The binder in this series covered a patch of beta strands and the loops around them on an aldehyde-activating protein from Penaeus. The strands offered mostly leucine, aromatic and amide side chains, while the loops carried many of the charges. The binder, an 86-residue minibinder, met this surface with its second and third helices.

Target sequence: MSTNTFRTSRSDTLATVMEGNVAGSCLCKGVQYYVPDKPLQWFRCHCSMCRKAIGSEHCTFIAVNDTNLEYKSKKTLKEFQSSEHVVRAFCSTCGCSISMKYDSEVDLIWFNAATLDVDLPVVDPHQVYLKDRVPYLDIMSQAPSAIDQSMCADKDL

Starting binder: GVTERQAEAIAEATFKRAARERGLDPGTPQARKAMANAKRAAMEKWRENVKAGHPVSRQEMEGISEFYSNGYLNILEQLLAKAARQ

Co-folded model of the target and the binder:
């Protein structure tokens, strides 16, 4: 087997392009987190547990060092032991999935990248469990339209 | 698939190689702690696969090991950079 399948843009690609601290929040702001360190790694997971925990086709996670993690608010933060070794956290008010922690991964915690207060740069994450991805993500778009931007009822400025 | 002993050897060798590529001495106390953490995380992934009936190939174990080595080396570098500022 060729080693090229394991020579990806390693996690340091995110660490080299994403400057500054990590901060994020849920929709209702009942959970707000801050890490005064650069992100360490990221990946995109297609496994069925992540899909069901997030309620989406996949989830992109970023890793941070949890030793300096601060919650500016955790009023609504709840935890769920989703498996023997994984604890997931979510907002009990708005339902937003926030983080997951593996008990074997000392000092690491993974945040849902969609909760970041600053958009991630355009990078290619490591994708895992691709064999479990939903088949409809492989569709070809029939008609992209810019006017569909106005159809979101929850859009606020 | 690789045995437990082989997986541990791959995890250690991968960490040492990655540390040296960054110009870090893998023998320092801080690097040895980072290696232990990387190995623990990688070996848990090996165990989860074996428990589920999925043998882990050498290439797969190398990928798992590289992923965790880079994560813990990034932590080590951040720690060292903060110490150098003081």

All structures and outcomes here were computed, so they are plausible predictions that no measurement has confirmed. Each design made substitutions in the running best, initially the starting binder, and was compared with it.

## Design 1: Q59M + Y72Q

Both substitutions fell in helix 3. Gln59 only grazed the target's Thr3, whereas Tyr72 lay against target Val106 and Leu108 and hydrogen-bonded to the Val106 backbone.

The pair ranked far lower, and the binder could no longer be placed reliably. Losing the aromatic ring was a plausible cause, though the two changes were not separated.

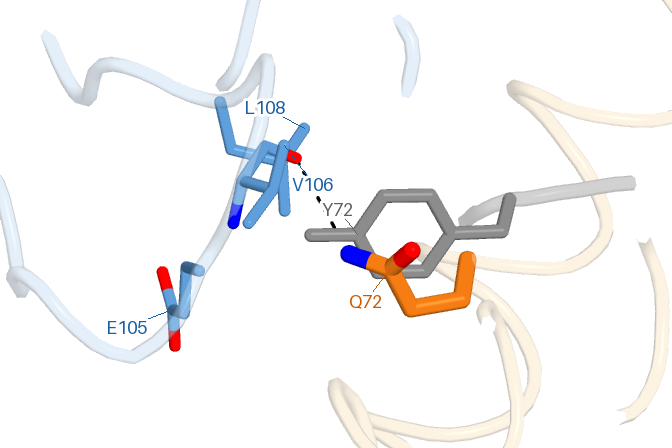
Y72Q is shown with the old side chain in gray, the new one in orange, and target Glu105, Val106 and Leu108 in blue. The close-ups each come from a single predicted structure, whose polar contacts are dashed; a bond that most other predictions lack is treated as absent in the text.

## Design 2: A41L + I75Q

In helix 2, Ala41 brushed the target's Ser104 and Glu105. In helix 3, Ile75 rested on target Leu40.

These substitutions were expected to hurt badly, and no trustworthy pose emerged. Leucine may have crowded the target loop, or polar glutamine may have been a poor partner for Leu40.

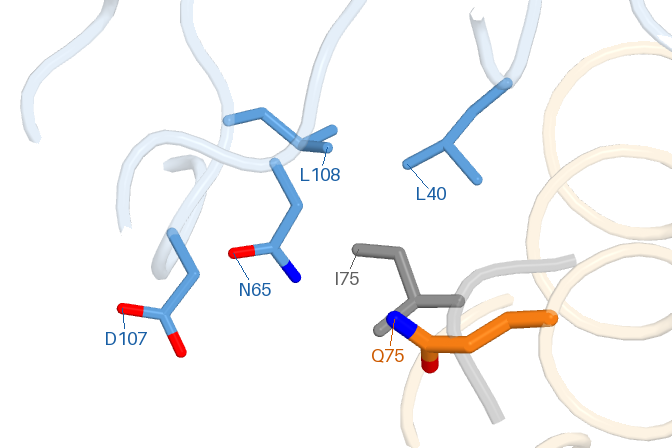
I75Q is shown beside target Leu40, Asn65, Asp107 and Leu108.

## Design 3: A41S + Q78K

The binder's Ala41, at the edge of that same loop, became serine. Lysine replaced Gln78 in helix 3, which had hydrogen-bonded to the backbone of target Lys38.

The design ranked far below the running best. With no dependable pose, the cause stayed unclear: position 41 may have been sensitive even to a small polar group, or the new lysine may have been repelled by Lys38.

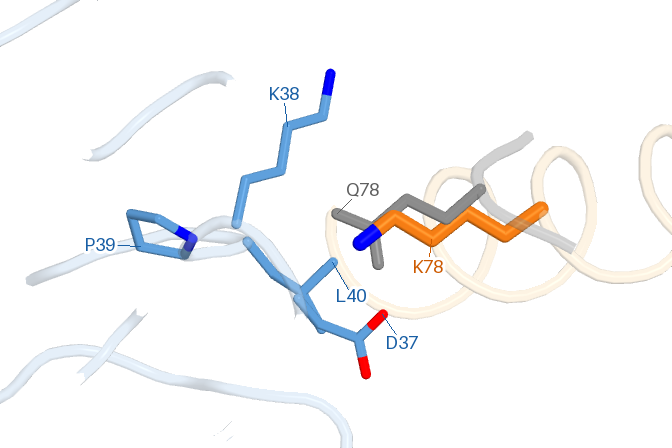
Q78K is shown along the target stretch from Asp37 to Leu40.

## Design 4: Q59M + F67R

Q59M, near target Thr3, was paired with another change in helix 3. Phe67 had nestled against the target's Gln41, Phe43 and Trp110, with its backbone hydrogen-bonded to Gln41.

A large drop in rank followed, and the binder's placement became uncertain. Charged arginine was probably ill suited to this aromatic patch, although Q59M could have contributed.

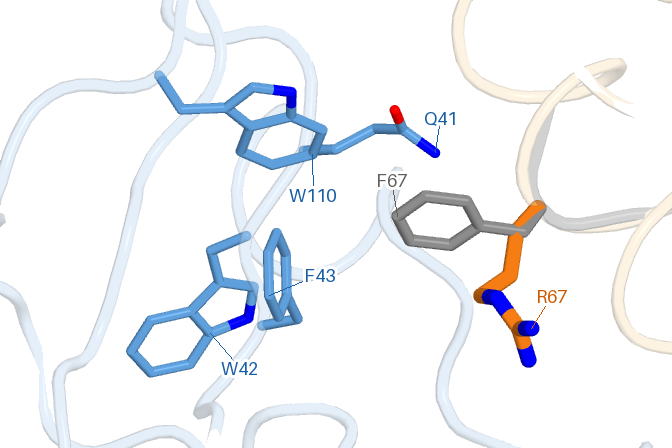
F67R is laid onto the earlier design's pose, near target Gln41, Trp42, Phe43 and Trp110.

## Design 5: A41R + I75V

Arginine replaced the binder's Ala41, which had lightly touched target Ser104 and Glu105. Binder Ile75, the partner of target Leu40, was shortened by one carbon.

Together they were expected to hurt severely, leaving no reliable pose. Too much bulk at position 41, too little reach at position 75, or both could have been responsible.

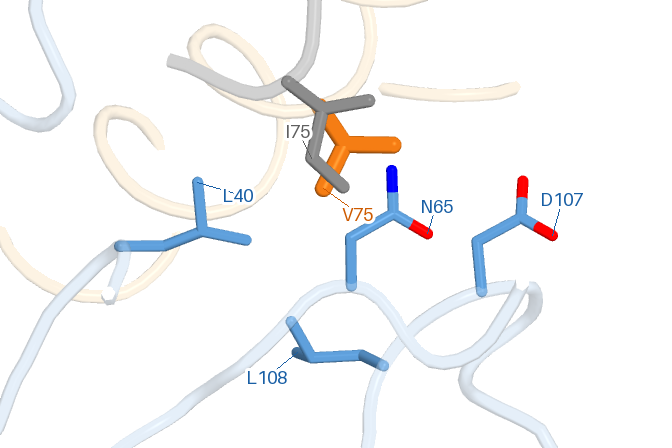
I75V is shown with target Leu40, Asn65, Asp107 and Leu108.

## Design 6: A18M + G71T

Ala18 in helix 1 had no lasting contact with the target. Gly71 in helix 3 only skimmed target Leu40 and Gln41.

This design ranked higher and became the running best. Met18 made no steady contact, but Thr71 hydrogen-bonded to target Gln41 and pressed against both it and Leu108. Filling the space left by glycine was the likelier explanation, though it was not tested alone.

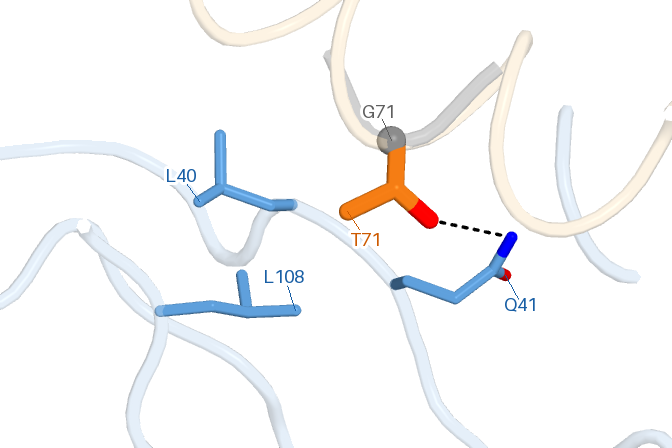
G71T is shown among target Leu40, Gln41 and Leu108.

## Design 7: I75L

The binder's Ile75, still resting on target Leu40, was exchanged for its isomer leucine.

The substitution was expected to help and was carried forward. Leu75 kept the Leu40 contact and also reached target Asn65. Elsewhere, binder Gln78 settled against Leu40, while binder Phe67 lost a contact with target Phe6. Moving the side chain's branch outward probably improved the fit, and leucine also tends to suit helices better.

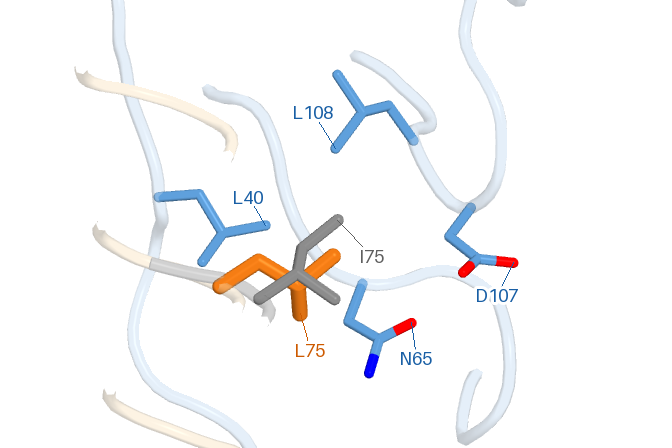
I75L is shown next to target Leu40, Asn65, Asp107 and Leu108.

## Design 8: R20V + Q78V

Arg20 in helix 1 had no regular partner on the target. Binder Gln78 touched target Leu40 and hydrogen-bonded to the Lys38 backbone.

The rank hardly moved, so neither substitution was kept. Val20 remained unengaged, and Val78 leaned on Lys38 in place of glutamine's contacts. That hydrogen bond therefore seemed dispensable in this setting.

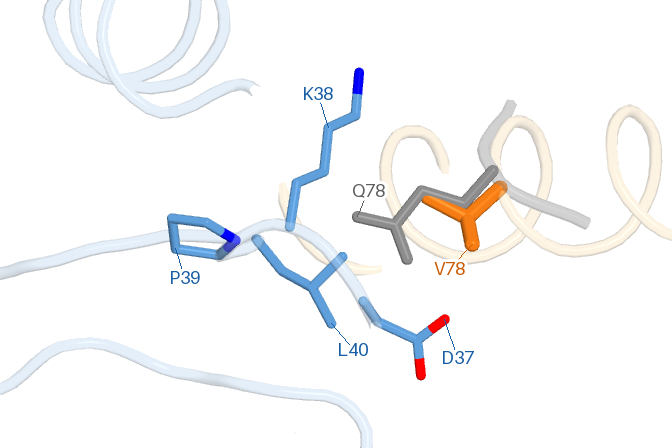
Q78V is shown with target Asp37, Lys38, Pro39 and Leu40.

## Design 9: E44H + T71I

Glu44 in helix 2 hydrogen-bonded to target His85 and touched Ser104. Binder Thr71 hydrogen-bonded to target Gln41 and lay against Leu108.

The result ranked about level with the running best, which stayed in place. His44 touched His85 and Ser104, and Ile71 spread across target Leu40, Gln41, Leu108 and Trp110. Both hydrogen bonds disappeared, as did binder Phe67's backbone bond to Gln41 and binder Gln78's contact with Leu40. Broader packing may have offset these losses.

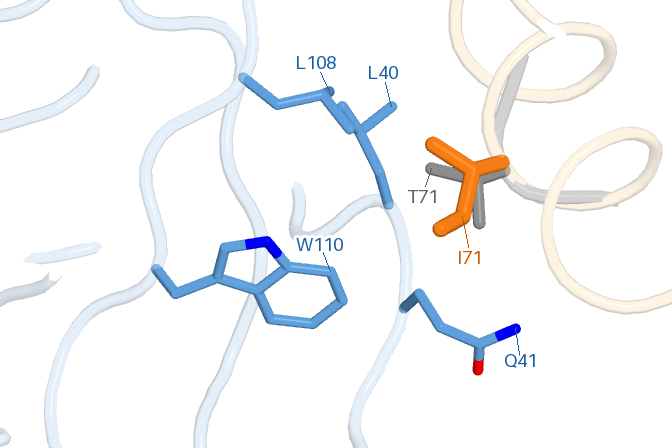
T71I is shown among target Leu40, Gln41, Leu108 and Trp110.

## Design 10: Y68M

Tyr68 in helix 3 lay along the target's Glu105 and hydrogen-bonded to it.

Methionine was expected neither to help nor to hurt, and was not adopted. It still touched Glu105, without the hydrogen bond. The pose shifted, bringing binder Glu44 against target His85 and taking binder Gln78 off target Leu40. Simple packing was apparently enough at position 68.

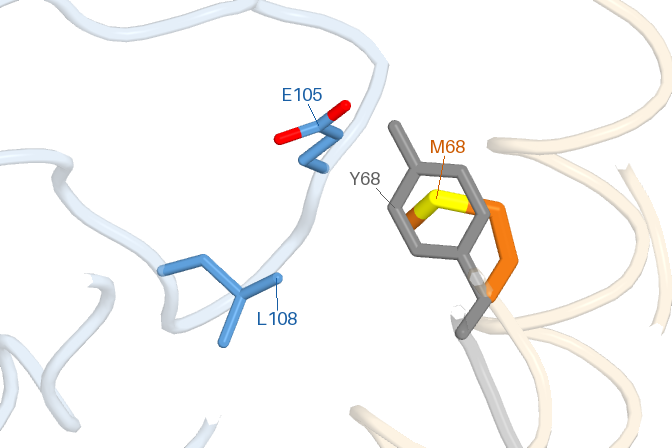
Y68M is shown beside target Glu105 and Leu108.

## Design 11: R22H

Histidine replaced Arg22, a helix 1 residue with no persistent target contact.

The design ranked about the same and was set aside. The pose moved and His22 grazed target Arg10, probably too lightly to matter.

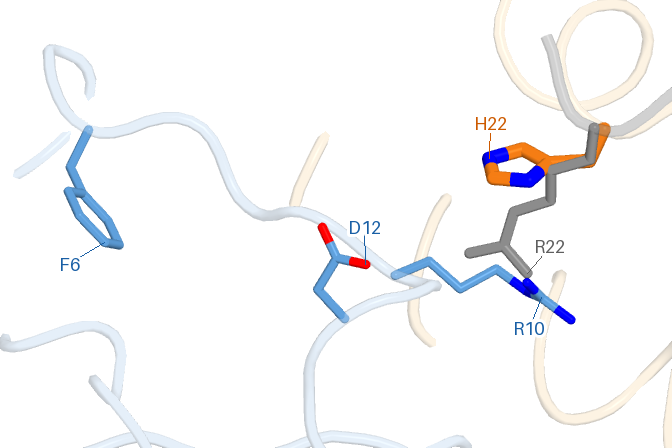
R22H is shown near target Phe6, Arg10 and Asp12.

## Design 12: E21D + E44Y + L79R

Neither Glu21 in helix 1 nor Leu79 in helix 3 touched the target consistently. Binder Glu44 had its hydrogen bond to target His85 and its contact with Ser104.

The trio ranked higher, and all three substitutions joined the running best. Asp21 found no partner, but Tyr44 lay against target His85, Tyr102 and Ser104, and Arg79 formed a salt bridge with target Asp107. The ring's broad surface, the charge pair or both could have helped, but this design could not apportion the credit.

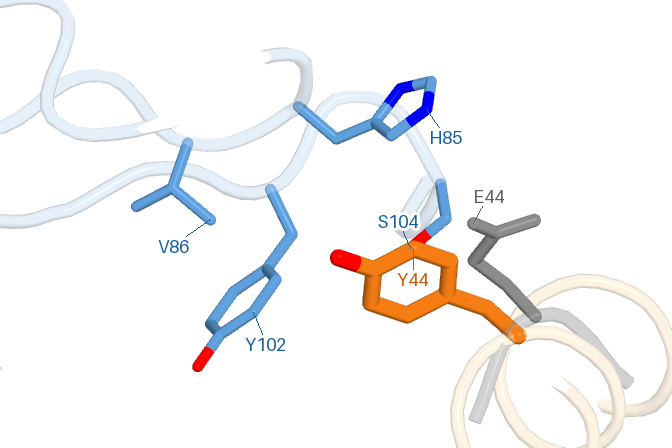
E44Y is shown with target His85, Val86, Tyr102 and Ser104.

## Design 13: Y44F

This substitution removed the hydroxyl from binder Tyr44, which touched target His85, Tyr102 and Ser104.

Little changed in the ranking, and tyrosine stayed. Phe44 kept the same partners, while binder Arg79 added a hydrogen bond to target Asn65. Whatever position 44 contributed likely came from the ring.

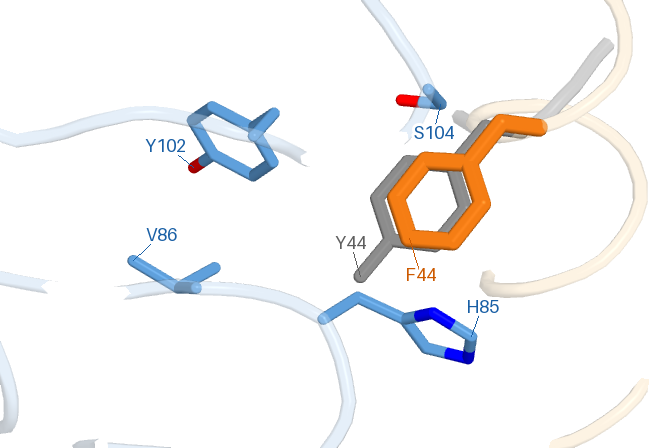
Y44F is shown beside target His85, Val86, Tyr102 and Ser104.

## Design 14: Y72S

Serine replaced binder Tyr72, which covered target Val106 and Leu108 and hydrogen-bonded to the Val106 backbone.

The change was expected to hurt and was dropped. Ser72 held no steady contact, presumably because it was too short to cover the nonpolar side chains or bring its hydroxyl to the backbone. This also supported the suspicion that losing the tyrosine contributed to the fall in design 1.

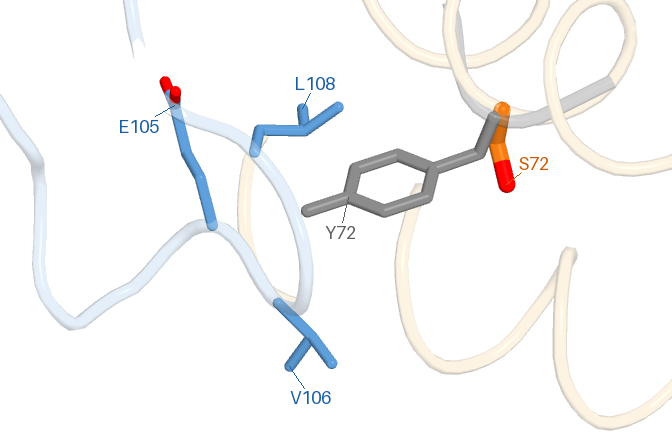
Y72S is shown with target Glu105, Val106 and Leu108.

## Design 15: R79N

The binder's Arg79, salt-bridged to target Asp107, became asparagine.

The ranking was essentially unchanged, and arginine was retained. Asn79 merely brushed target Asn65, while binder Gln78 gained a contact with target Asp37. The salt bridge thus appeared optional, which pointed indirectly to Tyr44 as a source of the gain in design 12.

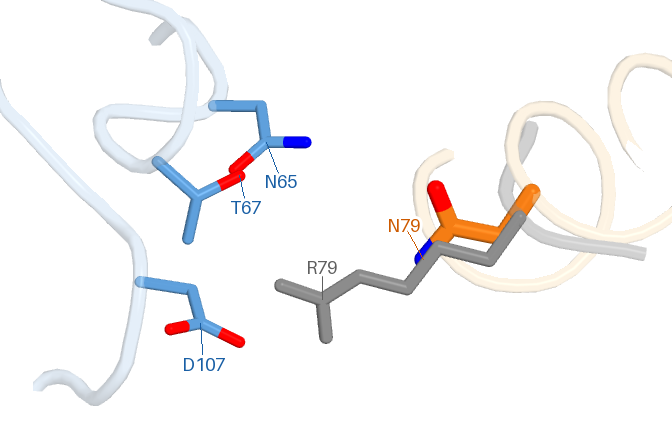
R79N is shown near target Asn65, Thr67 and Asp107.

## What the predictions favored

Design 12 was the overall best. It carried A18M + E21D + E44Y + G71T + I75L + L79R, ranked far higher than the start, and had a confidently predicted interface.

Final binder: GVTERQAEAIAEATFKRMARDRGLDPGTPQARKAMANAKRAAMYKWRENVKAGHPVSRQEMEGISEFYSNTYLNLLEQRLAKAARQ

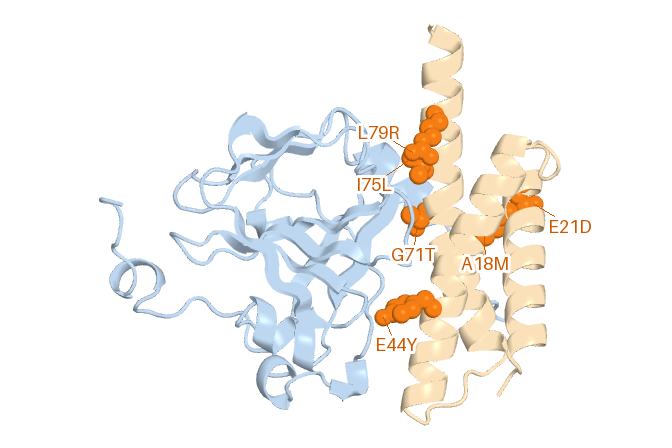
The final complex is shown with the target in pale blue, the binder in pale orange, and side chains that differ from the start as orange spheres.

The predictions favored a binder whose helix 3 fitted closely over the target's strands. The clearest preferences were for tyrosine at position 72, against target Val106 and Leu108, and leucine at 75, against target Leu40 and Asn65. Combined substitutions suggested keeping phenylalanine at 67 for target Phe43 and Trp110, and filling position 71 with threonine or perhaps isoleucine. On helix 2, either tyrosine or phenylalanine at 44 suited target His85 and Tyr102.

Polar contacts from binder positions 68, 78 and 79 proved replaceable in the models, and helix 1 had little direct role. The thing most clearly to avoid was shrinking the binder's Tyr72. Arginine at 67, glutamine or valine at 75, lysine at 78 and residues larger than alanine at 41 also looked risky, although each was seen only alongside another substitution.